Nanobody against a bacterial transposase zinc-binding domain: what each change did at the interface

The starting design is a nanobody of 117 residues, and its target is the transposase zinc-binding domain-containing protein from Bacteria. Everything said here about structure or outcome is a structure prediction model's view of the interface, and nothing was measured in a lab. Residues are numbered sequentially along each chain as shown.

Target sequence: MATTLEALKAARTDYFRAHWENEELIMEPHCACGEELDEDYYCGSCRRTCNCRFVLCEDARSLEVMQKFIHGNPDFRDFRADVLAGGVED

Starting design: QVQLQESGGGLVEAGGSLRLSCLGSGLILSLKTVGWFRQAPGKEREFVASIGIFTDSTNYADSVKGRFTISRDNAKNTVYLQMSSLKPEDTAVYYCAGSTYRERPVWGQGTQVTVSS

The two are predicted to dock like this:
């Protein structure tokens, strides 16, 4: 399981970056290359439509919430969540 | 890639109850909130209630507080609006709406609720 941005890039793992904003958890899709995606999930740099099934959580609180959500719904069995190494926002 | 579909609308007498359902499909975890809006003939669409997708944080319009309850069932990808003590002024088309991380709305097609006196 990759926990660093470099590991995700090396594995070509597209991801959601999960963080808190105004007491709501926000899921922002990213290409493995690091580029933030719009709602079409298209990455211009990689020229492909990304498949975000990994949730990179910026803190332990968001990981706990995402694990509960993912495990509570069988439609998301292929999703995985982990905390960003170091817990640093960028 | 998120679709929302409402159901449960109909005709009900004043003082009655009705439960609306909003079924989500696709990447619903990309939404931060889901809620209900309504639009009566000749009026603008107005907010009714909302709930956080990952939290139980709820908000209600003043006109429905104490009468309507929003809830969600994560396992069924469904958000419910339980309406009680219905009044003729609650008559409207009710729309399920989701909000993305960029504050862009996703709308359902609407379901008619008619409250007779």

In the starting model the nanobody touches two different kinds of surface. The first is greasy. From CDR1, the binder's Leu29 sits among the target's Phe16, Phe69, Phe76 and Phe79, with Ile28 on Phe76 and Leu27 on Tyr41. From CDR2, the binder's Phe54 covers Leu25, Met27, Met66 and Phe69, Ile53 also meets Phe69, and Thr55 rests on Trp20 and hydrogen-bonds to Glu24. The second surface is acidic. There, CDR3 brings Arg102 and Arg104 to the target's Asp38 and Glu39, while Thr100 and Tyr101 contact the same stretch. Lys32 lies against Ile26, and two framework residues, Asn74 and Asn77, hydrogen-bond around Phe69, Asn73 and Asp75.

The first candidate combined Gly52 to Thr and Phe54 to Met in CDR2 with Tyr101 to His and Arg104 to Gly in CDR3. The modelled interaction got far weaker, so the starting design remained the working design. Gly52 had only grazed the target's Glu24, but the other three held real contacts: Phe54 on the greasy patch, Tyr101 on Glu28, Pro29 and Glu39, and Arg104 in salt bridges with Asp38 and Glu39. The model could not place the variant with confidence, so no new contacts can be read. Threonine's extra bulk where glycine had no side chain may have hurt, but four changes came together.

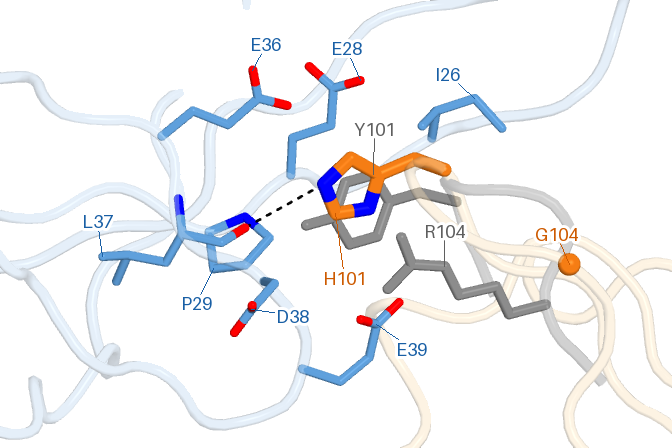
Tyr101 to His and Arg104 to Gly, with target residues including Glu28, Asp38 and Glu39; the old side chain is gray, the new one orange and the target blue. Throughout, dashed lines are the polar contacts of just the one model drawn; the text goes by what most predictions agree on, which may be fewer bonds.

The next candidate changed two CDR3 positions, Thr100 to His and Arg104 to Trp. The modelled interaction held about level, and the working design was not replaced. Thr100 had touched the target's Glu39, whereas His100 hydrogen-bonded to the backbone of Met27. Trp104 found no lasting partner in place of the two salt bridges, and Tyr101 lost several contacts. Against that, Lys32, Thr55 and Ser57 all gained contacts with Glu24. The likeliest reading is that these gains and losses roughly cancelled.

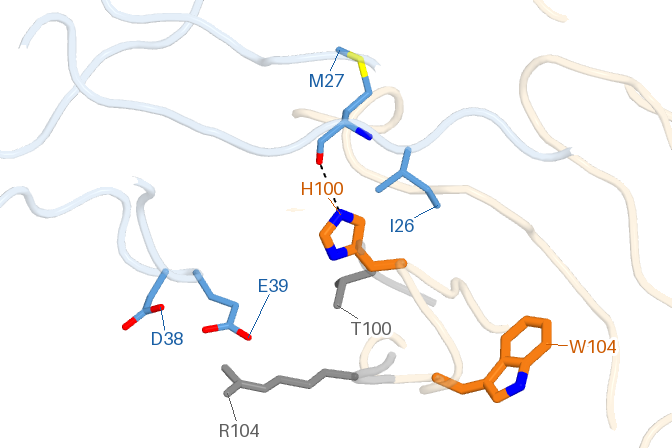
Thr100 to His and Arg104 to Trp, with the target's Ile26, Met27, Asp38 and Glu39.

Then came Gly26 to Val in CDR1, with Tyr101 to His and Arg102 to Gly in CDR3. This left the modelled interaction far weaker, and the candidate was dropped. Gly26 had no steady contact to lose. Tyr101 had its contacts along Glu28, Pro29 and Glu39, and Arg102 had a salt bridge with the target's Asp38. No trustworthy placement came back for the variant. Glycine at 102 removes a positive charge facing an acidic loop, which may be part of the cause, though the other two changes cannot be excluded.

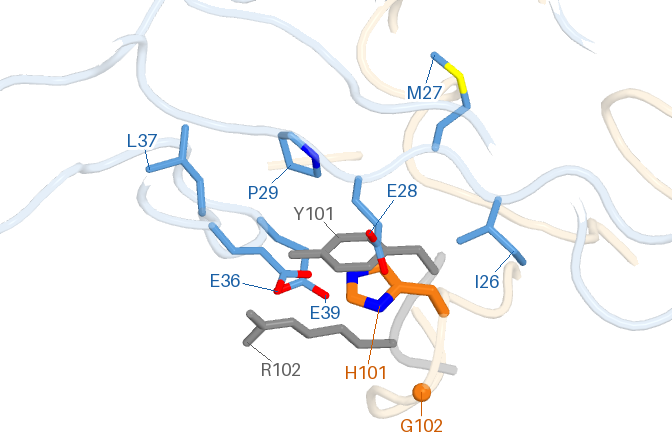
Tyr101 to His and Arg102 to Gly, with target residues including Glu28, Pro29, Leu37 and Glu39.

Another candidate carried Thr33 to Ile in CDR1 and Ser99 to Arg at the start of CDR3. The modelled interaction got stronger, and this became the working design. The contacts do not explain why. Ile33 only grazed the target's Glu24, just as Thr33 had, and Arg99 had no steady partner, like Ser99 before it. Nearby, Arg102 stopped packing against Asp38 and Arg104 gave up its salt bridge with that residue. An extra positive charge near an acidic target may help in a general way, but that is only a guess.

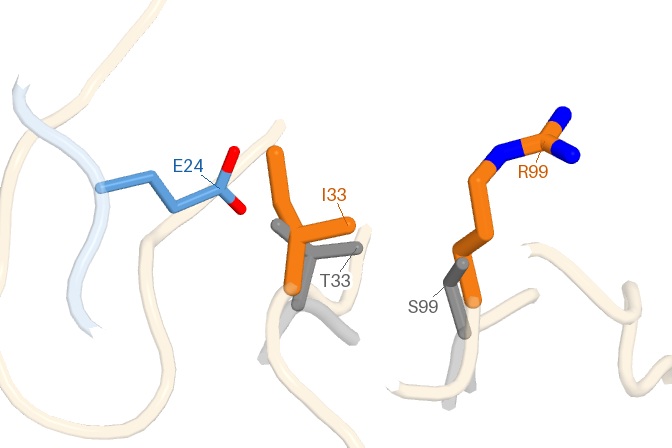
Thr33 to Ile and Ser99 to Arg, with the target's Glu24.

On that new background, Ser30 to Leu in CDR1, Phe54 to Tyr in CDR2 and Tyr101 to Ser in CDR3 were tried together. The modelled interaction got weaker, and the working design stayed put. Leu30 now packed on the target's Phe16 and Met27, where Ser30 had only brushed Tyr41. Tyr54 kept most of the greasy patch but left Met27. Ser101 exchanged the wide reach of Tyr101 for contacts with Ile26 and Met27, including a hydrogen bond to the backbone of Met27. Lys32 also came away from Ile26. The contacts do not single out which change was responsible.

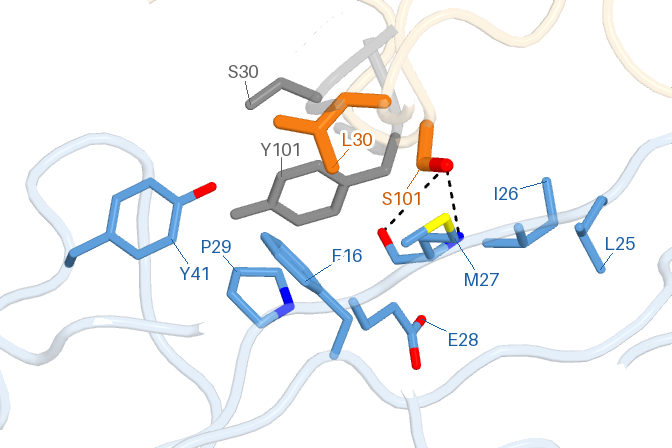
Ser30 to Leu and Tyr101 to Ser, with target residues including Phe16, Met27, Glu28 and Tyr41.

Three CDR2 changes, Ile53 to Pro, Phe54 to Tyr and Thr55 to Val, were then joined by Arg104 to His in CDR3. The modelled interaction became far weaker, and nothing was carried forward. In the working design these residues had met Phe69, the wider greasy patch, Trp20 and Glu39 of the target, in that order. The variant's position was too uncertain to say what replaced those contacts. Proline is rigid and may not suit the loop at 53, but the result belongs to the whole set.

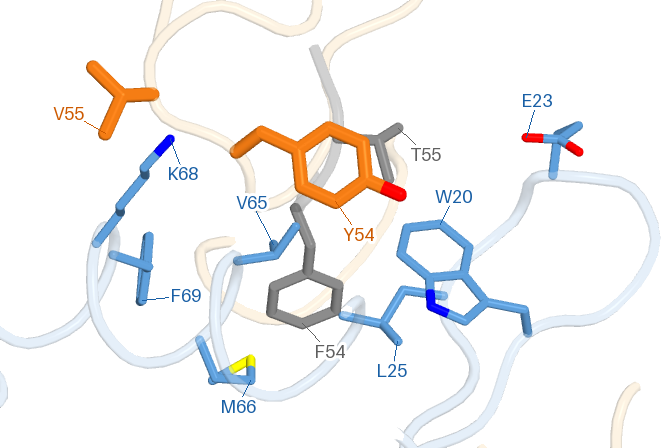
Phe54 to Tyr and Thr55 to Val, with target residues including Trp20, Leu25, Met66 and Phe69.

The following candidate had Ile28 to Thr and Leu29 to Lys in CDR1, Ile53 to Leu in CDR2 and Tyr101 to Leu in CDR3. Here too the modelled interaction fell a long way, and the working design was retained. Leu29 had been buried against the target's Phe16, Met27, Phe69, Phe76 and Phe79, with Ile28 beside it on Phe76. Lysine would put a charge among those greasy rings, a plausible reason for the loss. The model gave no dependable pose to confirm it.

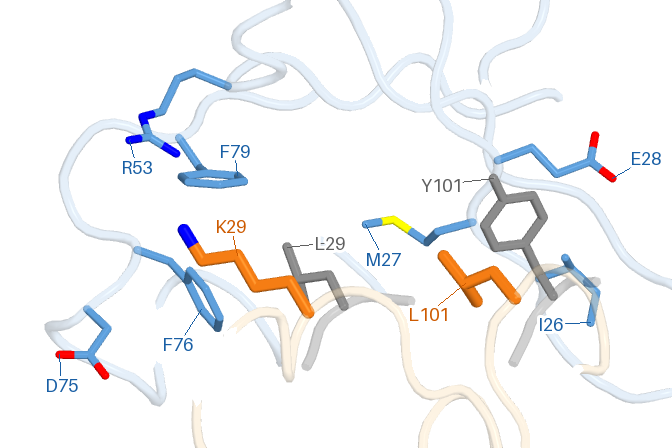
Leu29 to Lys and Tyr101 to Leu, laid onto the earlier design's pose, with target residues including Met27, Glu28, Phe76 and Phe79.

A smaller candidate paired Phe54 to Trp in CDR2 with Arg104 to Ile in CDR3. The modelled interaction was far weaker, so both changes were discarded. Phe54 had been covering the target's Leu25, Met27, Met66 and Phe69, and Arg104 had a salt bridge with Glu39. Neither replacement could be located reliably. Tryptophan is greasy too, but larger than phenylalanine, and it may be too big for this spot; the lost arginine confuses the picture.

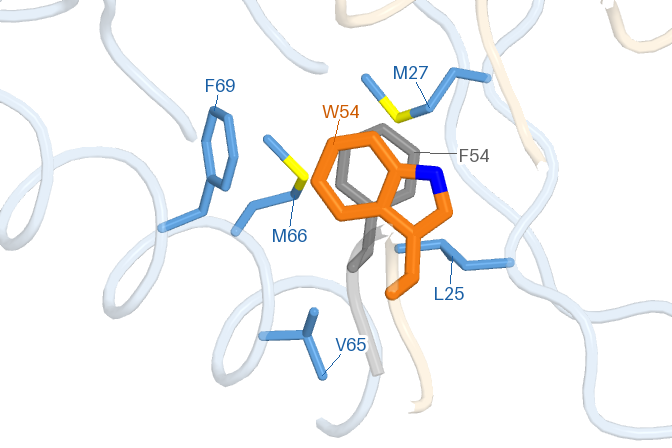
Phe54 to Trp, with the target's Leu25, Met27, Val65, Met66 and Phe69.

Leu29 to Tyr and Ile33 to Leu in CDR1 were next, together with Phe54 to Gly in CDR2 and Arg102 to Met in CDR3. The modelled interaction again got much weaker, and the working design survived. Two greasy anchors, Leu29 and Phe54, were altered at once, along with the arginine that held the target's Asp38. Ile33 had barely reached Glu24. Glycine has no side chain to cover the greasy patch, which probably did not help, but with no clear pose the four effects stay entangled.

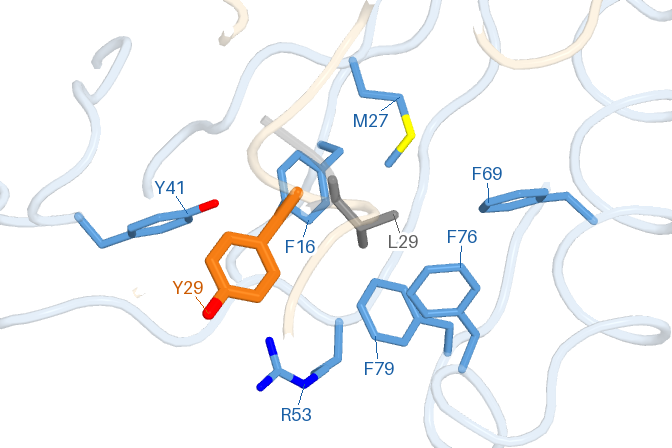
Leu29 to Tyr, with target residues including Phe16, Phe69, Phe76 and Phe79.

Another candidate brought Leu29 to Trp in CDR1, and Tyr101 to Phe and Arg102 to Lys in CDR3. This time the modelled interaction was about unchanged, and the working design was kept. Trp29 still packed on the target's Phe16, Phe76 and Phe79, adding Arg53 and a hydrogen bond to Tyr41 while losing Met27 and Phe69. Phe101 kept Pro29, Asp38 and Glu39 without the hydrogen bonds. Lys102 kept only its packing on Glu39. Each replacement resembles the original in character, aromatic or greasy or positively charged, which may be why little moved.

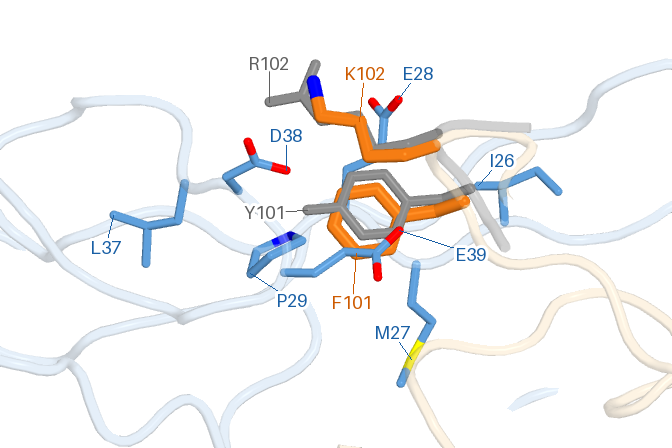
Tyr101 to Phe and Arg102 to Lys, with target residues including Glu28, Pro29, Asp38 and Glu39.

Two modest-looking changes followed, Leu27 to Val in CDR1 and Thr100 to Ile in CDR3. The modelled interaction got far weaker, and they were left out. Val27 still packed on the target's Tyr41, and Ile100 still packed on Glu39, though without threonine's hydrogen bond. Tyr101 and Arg102 both lost hydrogen bonds to the backbone of Leu37, while Arg102 gained a salt bridge with Glu36. Those shifts seem too small to account for so large a drop.

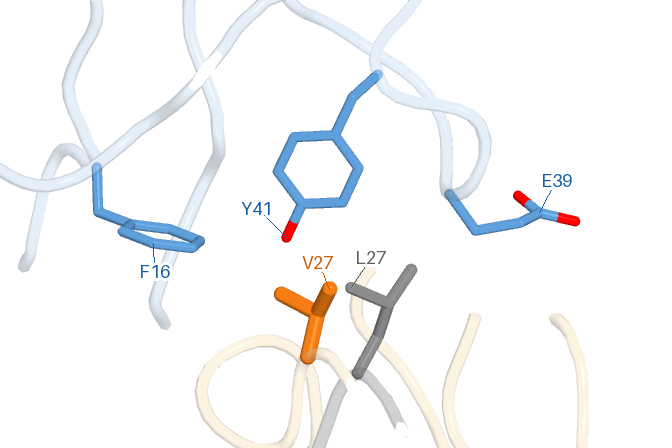
Leu27 to Val, with the target's Phe16, Glu39 and Tyr41.

The candidate after that carried Leu29 to Ile and Ile33 to Ser in CDR1, Phe54 to Tyr in CDR2 and Tyr101 to Ser in CDR3. The modelled interaction got stronger, and this became the working design. Ile29 stayed on the target's Met27, Phe69, Phe76 and Phe79 and added Met66 and Ile70, giving up Phe16. Tyr54 held Leu25, Met66 and Phe69 and picked up Val65. Ser101 kept one hydrogen bond, to the backbone of Met27, and Arg99 now formed a salt bridge with Glu24. Isoleucine's greasy side chain suits its surroundings, but no single change can take the credit. Tyr54 and Ser101 had both appeared earlier in a weaker candidate, so their companions matter.

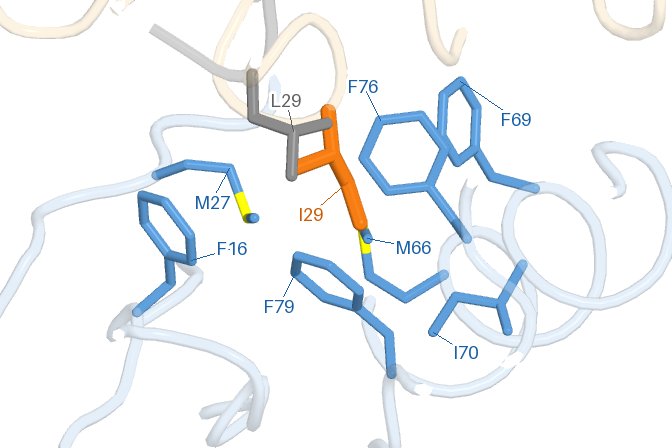
Leu29 to Ile, with target residues including Phe16, Met66, Phe69 and Ile70.

Gly26 to Arg, Leu27 to Phe and Ser30 to Tyr, all in CDR1, were then tested with Ile53 to Ala in CDR2. The modelled interaction dropped sharply, and the working design was unchanged. Before the change, Leu27 packed on the target's Tyr41 and Ser30 on Phe16, while Gly26 and Ile53 made only passing contact. The variant had no settled position in the model. Three larger side chains crowded into one loop may be too much, though this cannot be assigned to any one of them.

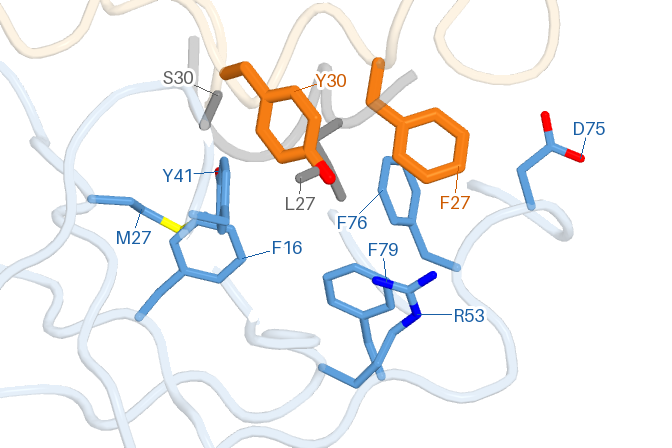
Leu27 to Phe and Ser30 to Tyr, with target residues including Phe16, Tyr41, Asp75 and Phe76.

Next were Lys32 to Ile in CDR1 and Arg102 to Tyr in CDR3. The modelled interaction got far weaker, and neither change was kept. Lys32 had been paired with the target's Glu24 in a salt bridge, and Arg102 with Asp38. Both replacements are uncharged, so two attractions to acidic residues probably disappeared together. The model's uncertainty about the pose leaves the share of each unknown.

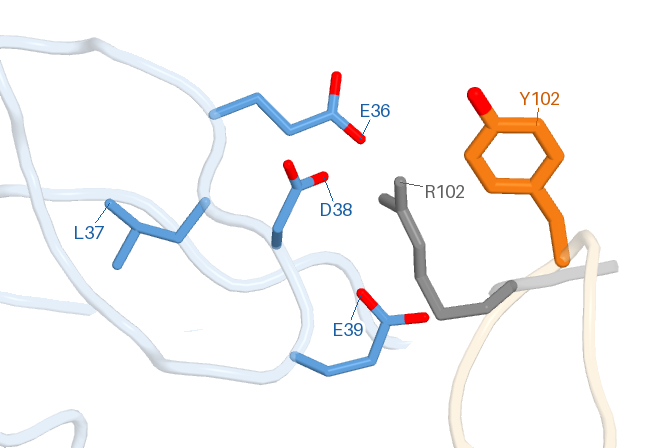
Arg102 to Tyr, laid onto the earlier design's pose, with the target's Glu36, Leu37, Asp38 and Glu39.

A further candidate put Ile29 back to Leu in CDR1 and took Tyr54 to Trp in CDR2. The modelled interaction was much the weaker for it, and the working design stood. Ile29 had been packed among the target's Met66, Ile70 and phenylalanines, with Tyr54 on Leu25, Val65, Met66 and Phe69. Leucine had served at 29 in earlier designs, which makes the bulkier tryptophan the more likely problem. Still, the two were not separated, and the pose was unclear.

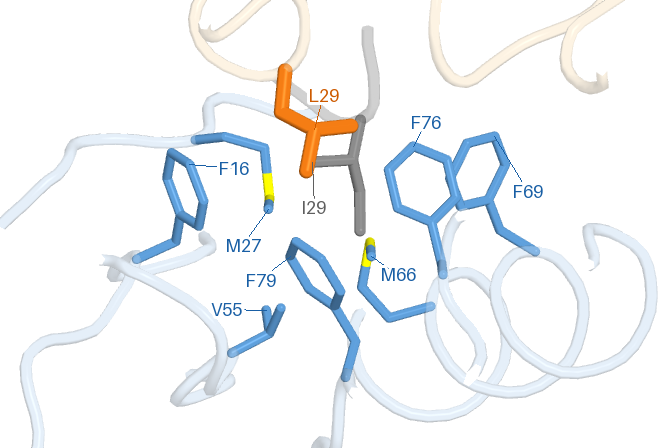
Ile29 to Leu, with target residues including Phe16, Met66, Phe69 and Phe79.

Ile28 to Val in CDR1 was then combined with Ile53 to Trp and Ser57 to Ile in CDR2. The modelled interaction got stronger, and this candidate became the working design. Val28 kept its packing on the target's Phe76. Trp53 now packed on Phe69, which Ile53 had only grazed, and Ile57 packed on Glu23, where Ser57 had no steady contact. Asn74 lost side-chain hydrogen bonds in exchange. A large aromatic ring at 53 is a natural match for a phenylalanine, so it may have contributed, but the three changes arrived together.

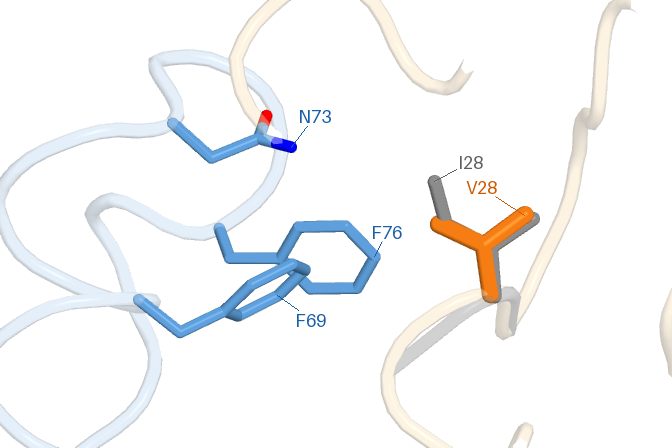
Ile28 to Val, with the target's Phe69, Asn73 and Phe76.

Leu27 to Glu in CDR1, Tyr54 to Lys in CDR2 and Arg99 to Pro in CDR3 made up the following candidate. The modelled interaction got far weaker, and the working design held. Leu27 had rested on the target's Tyr41, Tyr54 on the greasy patch, and Arg99 had its salt bridge with Glu24. Lysine's charge is a poor fit for Leu25, Val65, Met66 and Phe69, a likely contributor among three. No reliable new contacts were available.

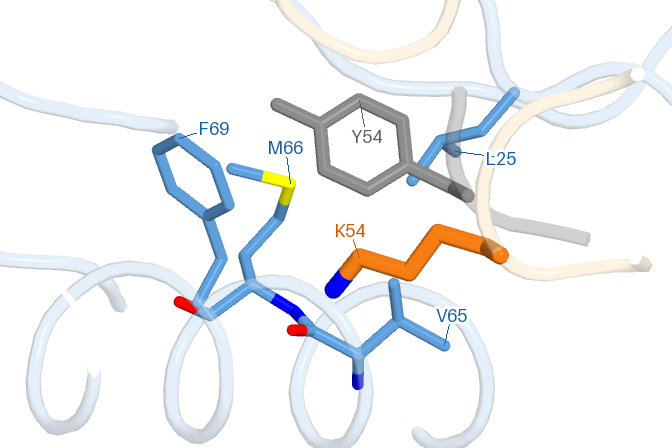
Tyr54 to Lys, laid onto the earlier design's pose, with the target's Leu25, Val65, Met66 and Phe69.

Two CDR1 changes came after it, Leu27 to Arg and Ser33 to Pro. The modelled interaction was again far weaker, and both were rejected. On paper much survived: Arg27 still packed on the target's Tyr41, and Pro33 packed on Glu24, which Ser33 had only skimmed. Ile29 did come off Phe69, and Lys32 stopped packing on Glu24. Those losses do not clearly explain a fall of this size.

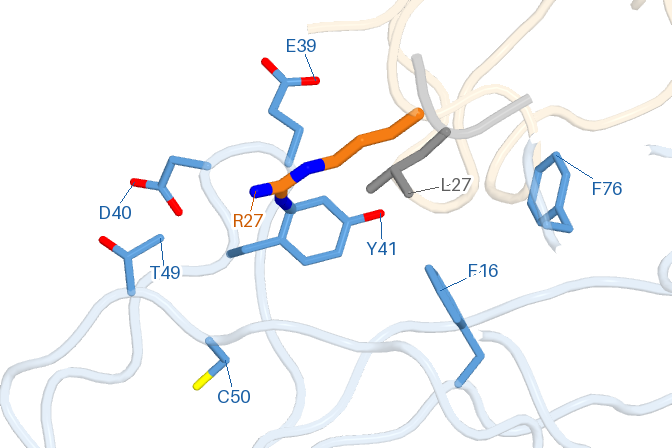
Leu27 to Arg, with target residues including Phe16, Glu39, Asp40 and Tyr41.

The last candidate had Ser33 to Tyr in CDR1 and Thr55 to Asn in CDR2. The modelled interaction stayed about the same, so the working design was not replaced. Tyr33 packed on the target's Glu24, but Lys32 no longer packed there and Arg99 lost its salt bridge with the same residue. Asn55 gave up Trp20 for a hydrogen bond to the backbone of Glu23. Gains and losses around Glu24 may simply have balanced.

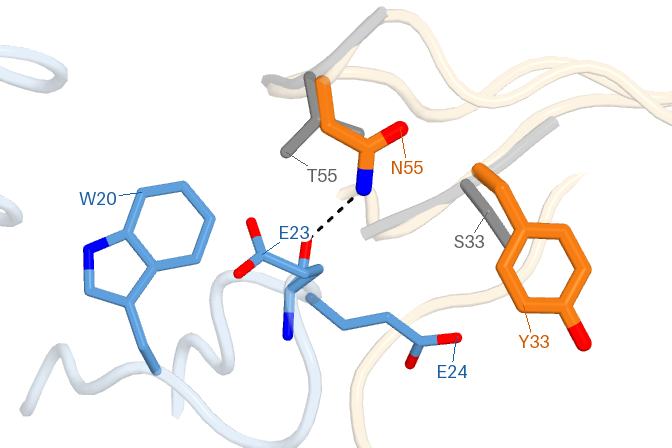
Ser33 to Tyr and Thr55 to Asn, with the target's Trp20, Glu23 and Glu24.

The overall best is therefore the working design that gained Val28, Trp53 and Ile57. Its modelled interaction is far stronger than that of the starting design, and the model is confident of its interface. It also carries Ile29, Ser33, Tyr54, Arg99 and Ser101.

Final design: QVQLQESGGGLVEAGGSLRLSCLGSGLVISLKSVGWFRQAPGKEREFVASIGWYTDITNYADSVKGRFTISRDNAKNTVYLQMSSLKPEDTAVYYCAGRTSRERPVWGQGTQVTVSS

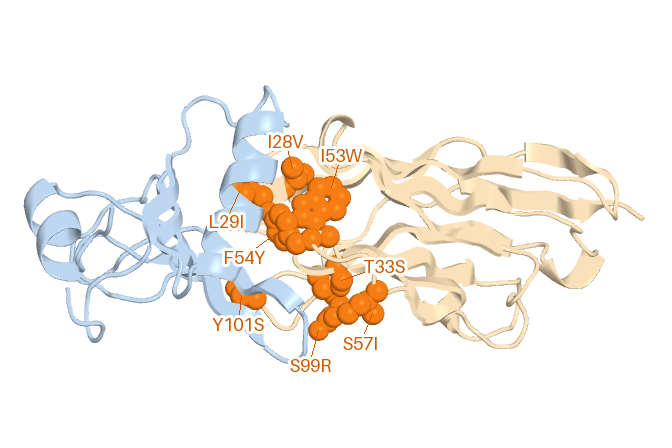
The whole final complex, with the target pale blue, the binder pale orange and the side chains that differ from the start shown as orange spheres.

The predictions favor a binder that is greasy where this target is greasy and positively charged where it is acidic. Position 29 faces the target's phenylalanines and methionines and wants a greasy side chain. Isoleucine is in the best design, leucine served before it, and tryptophan held level, while lysine and tyrosine appeared only in much weaker candidates. Position 54 favors a single-ring aromatic, phenylalanine or tyrosine, over Leu25, Met66 and Phe69. Tryptophan failed there twice, and methionine, glycine and lysine once each, always in company. At 53, tryptophan on Phe69 came with an improvement, whereas proline, leucine and alanine came with large losses.

Leu27 on Tyr41 is best left alone: valine, phenylalanine, glutamate and arginine all sat in far weaker candidates, though never by themselves. Gly26 and Ser30 also look better left small.

For the acidic residues, keep a positive charge at 102, facing Asp38 and Glu39. Lysine was tolerated there, but glycine, methionine and tyrosine were not seen to work. Lys32 and Arg99 both reach Glu24 in the best design, and candidates that lost either charge fell far. Arg104 is less clear, since tryptophan held level while glycine, histidine and isoleucine went with large losses. Position 101 accepts serine or phenylalanine in the right setting, but histidine and leucine fared badly. None of this has been isolated one change at a time, so treat it as a set of leads for single-change tests.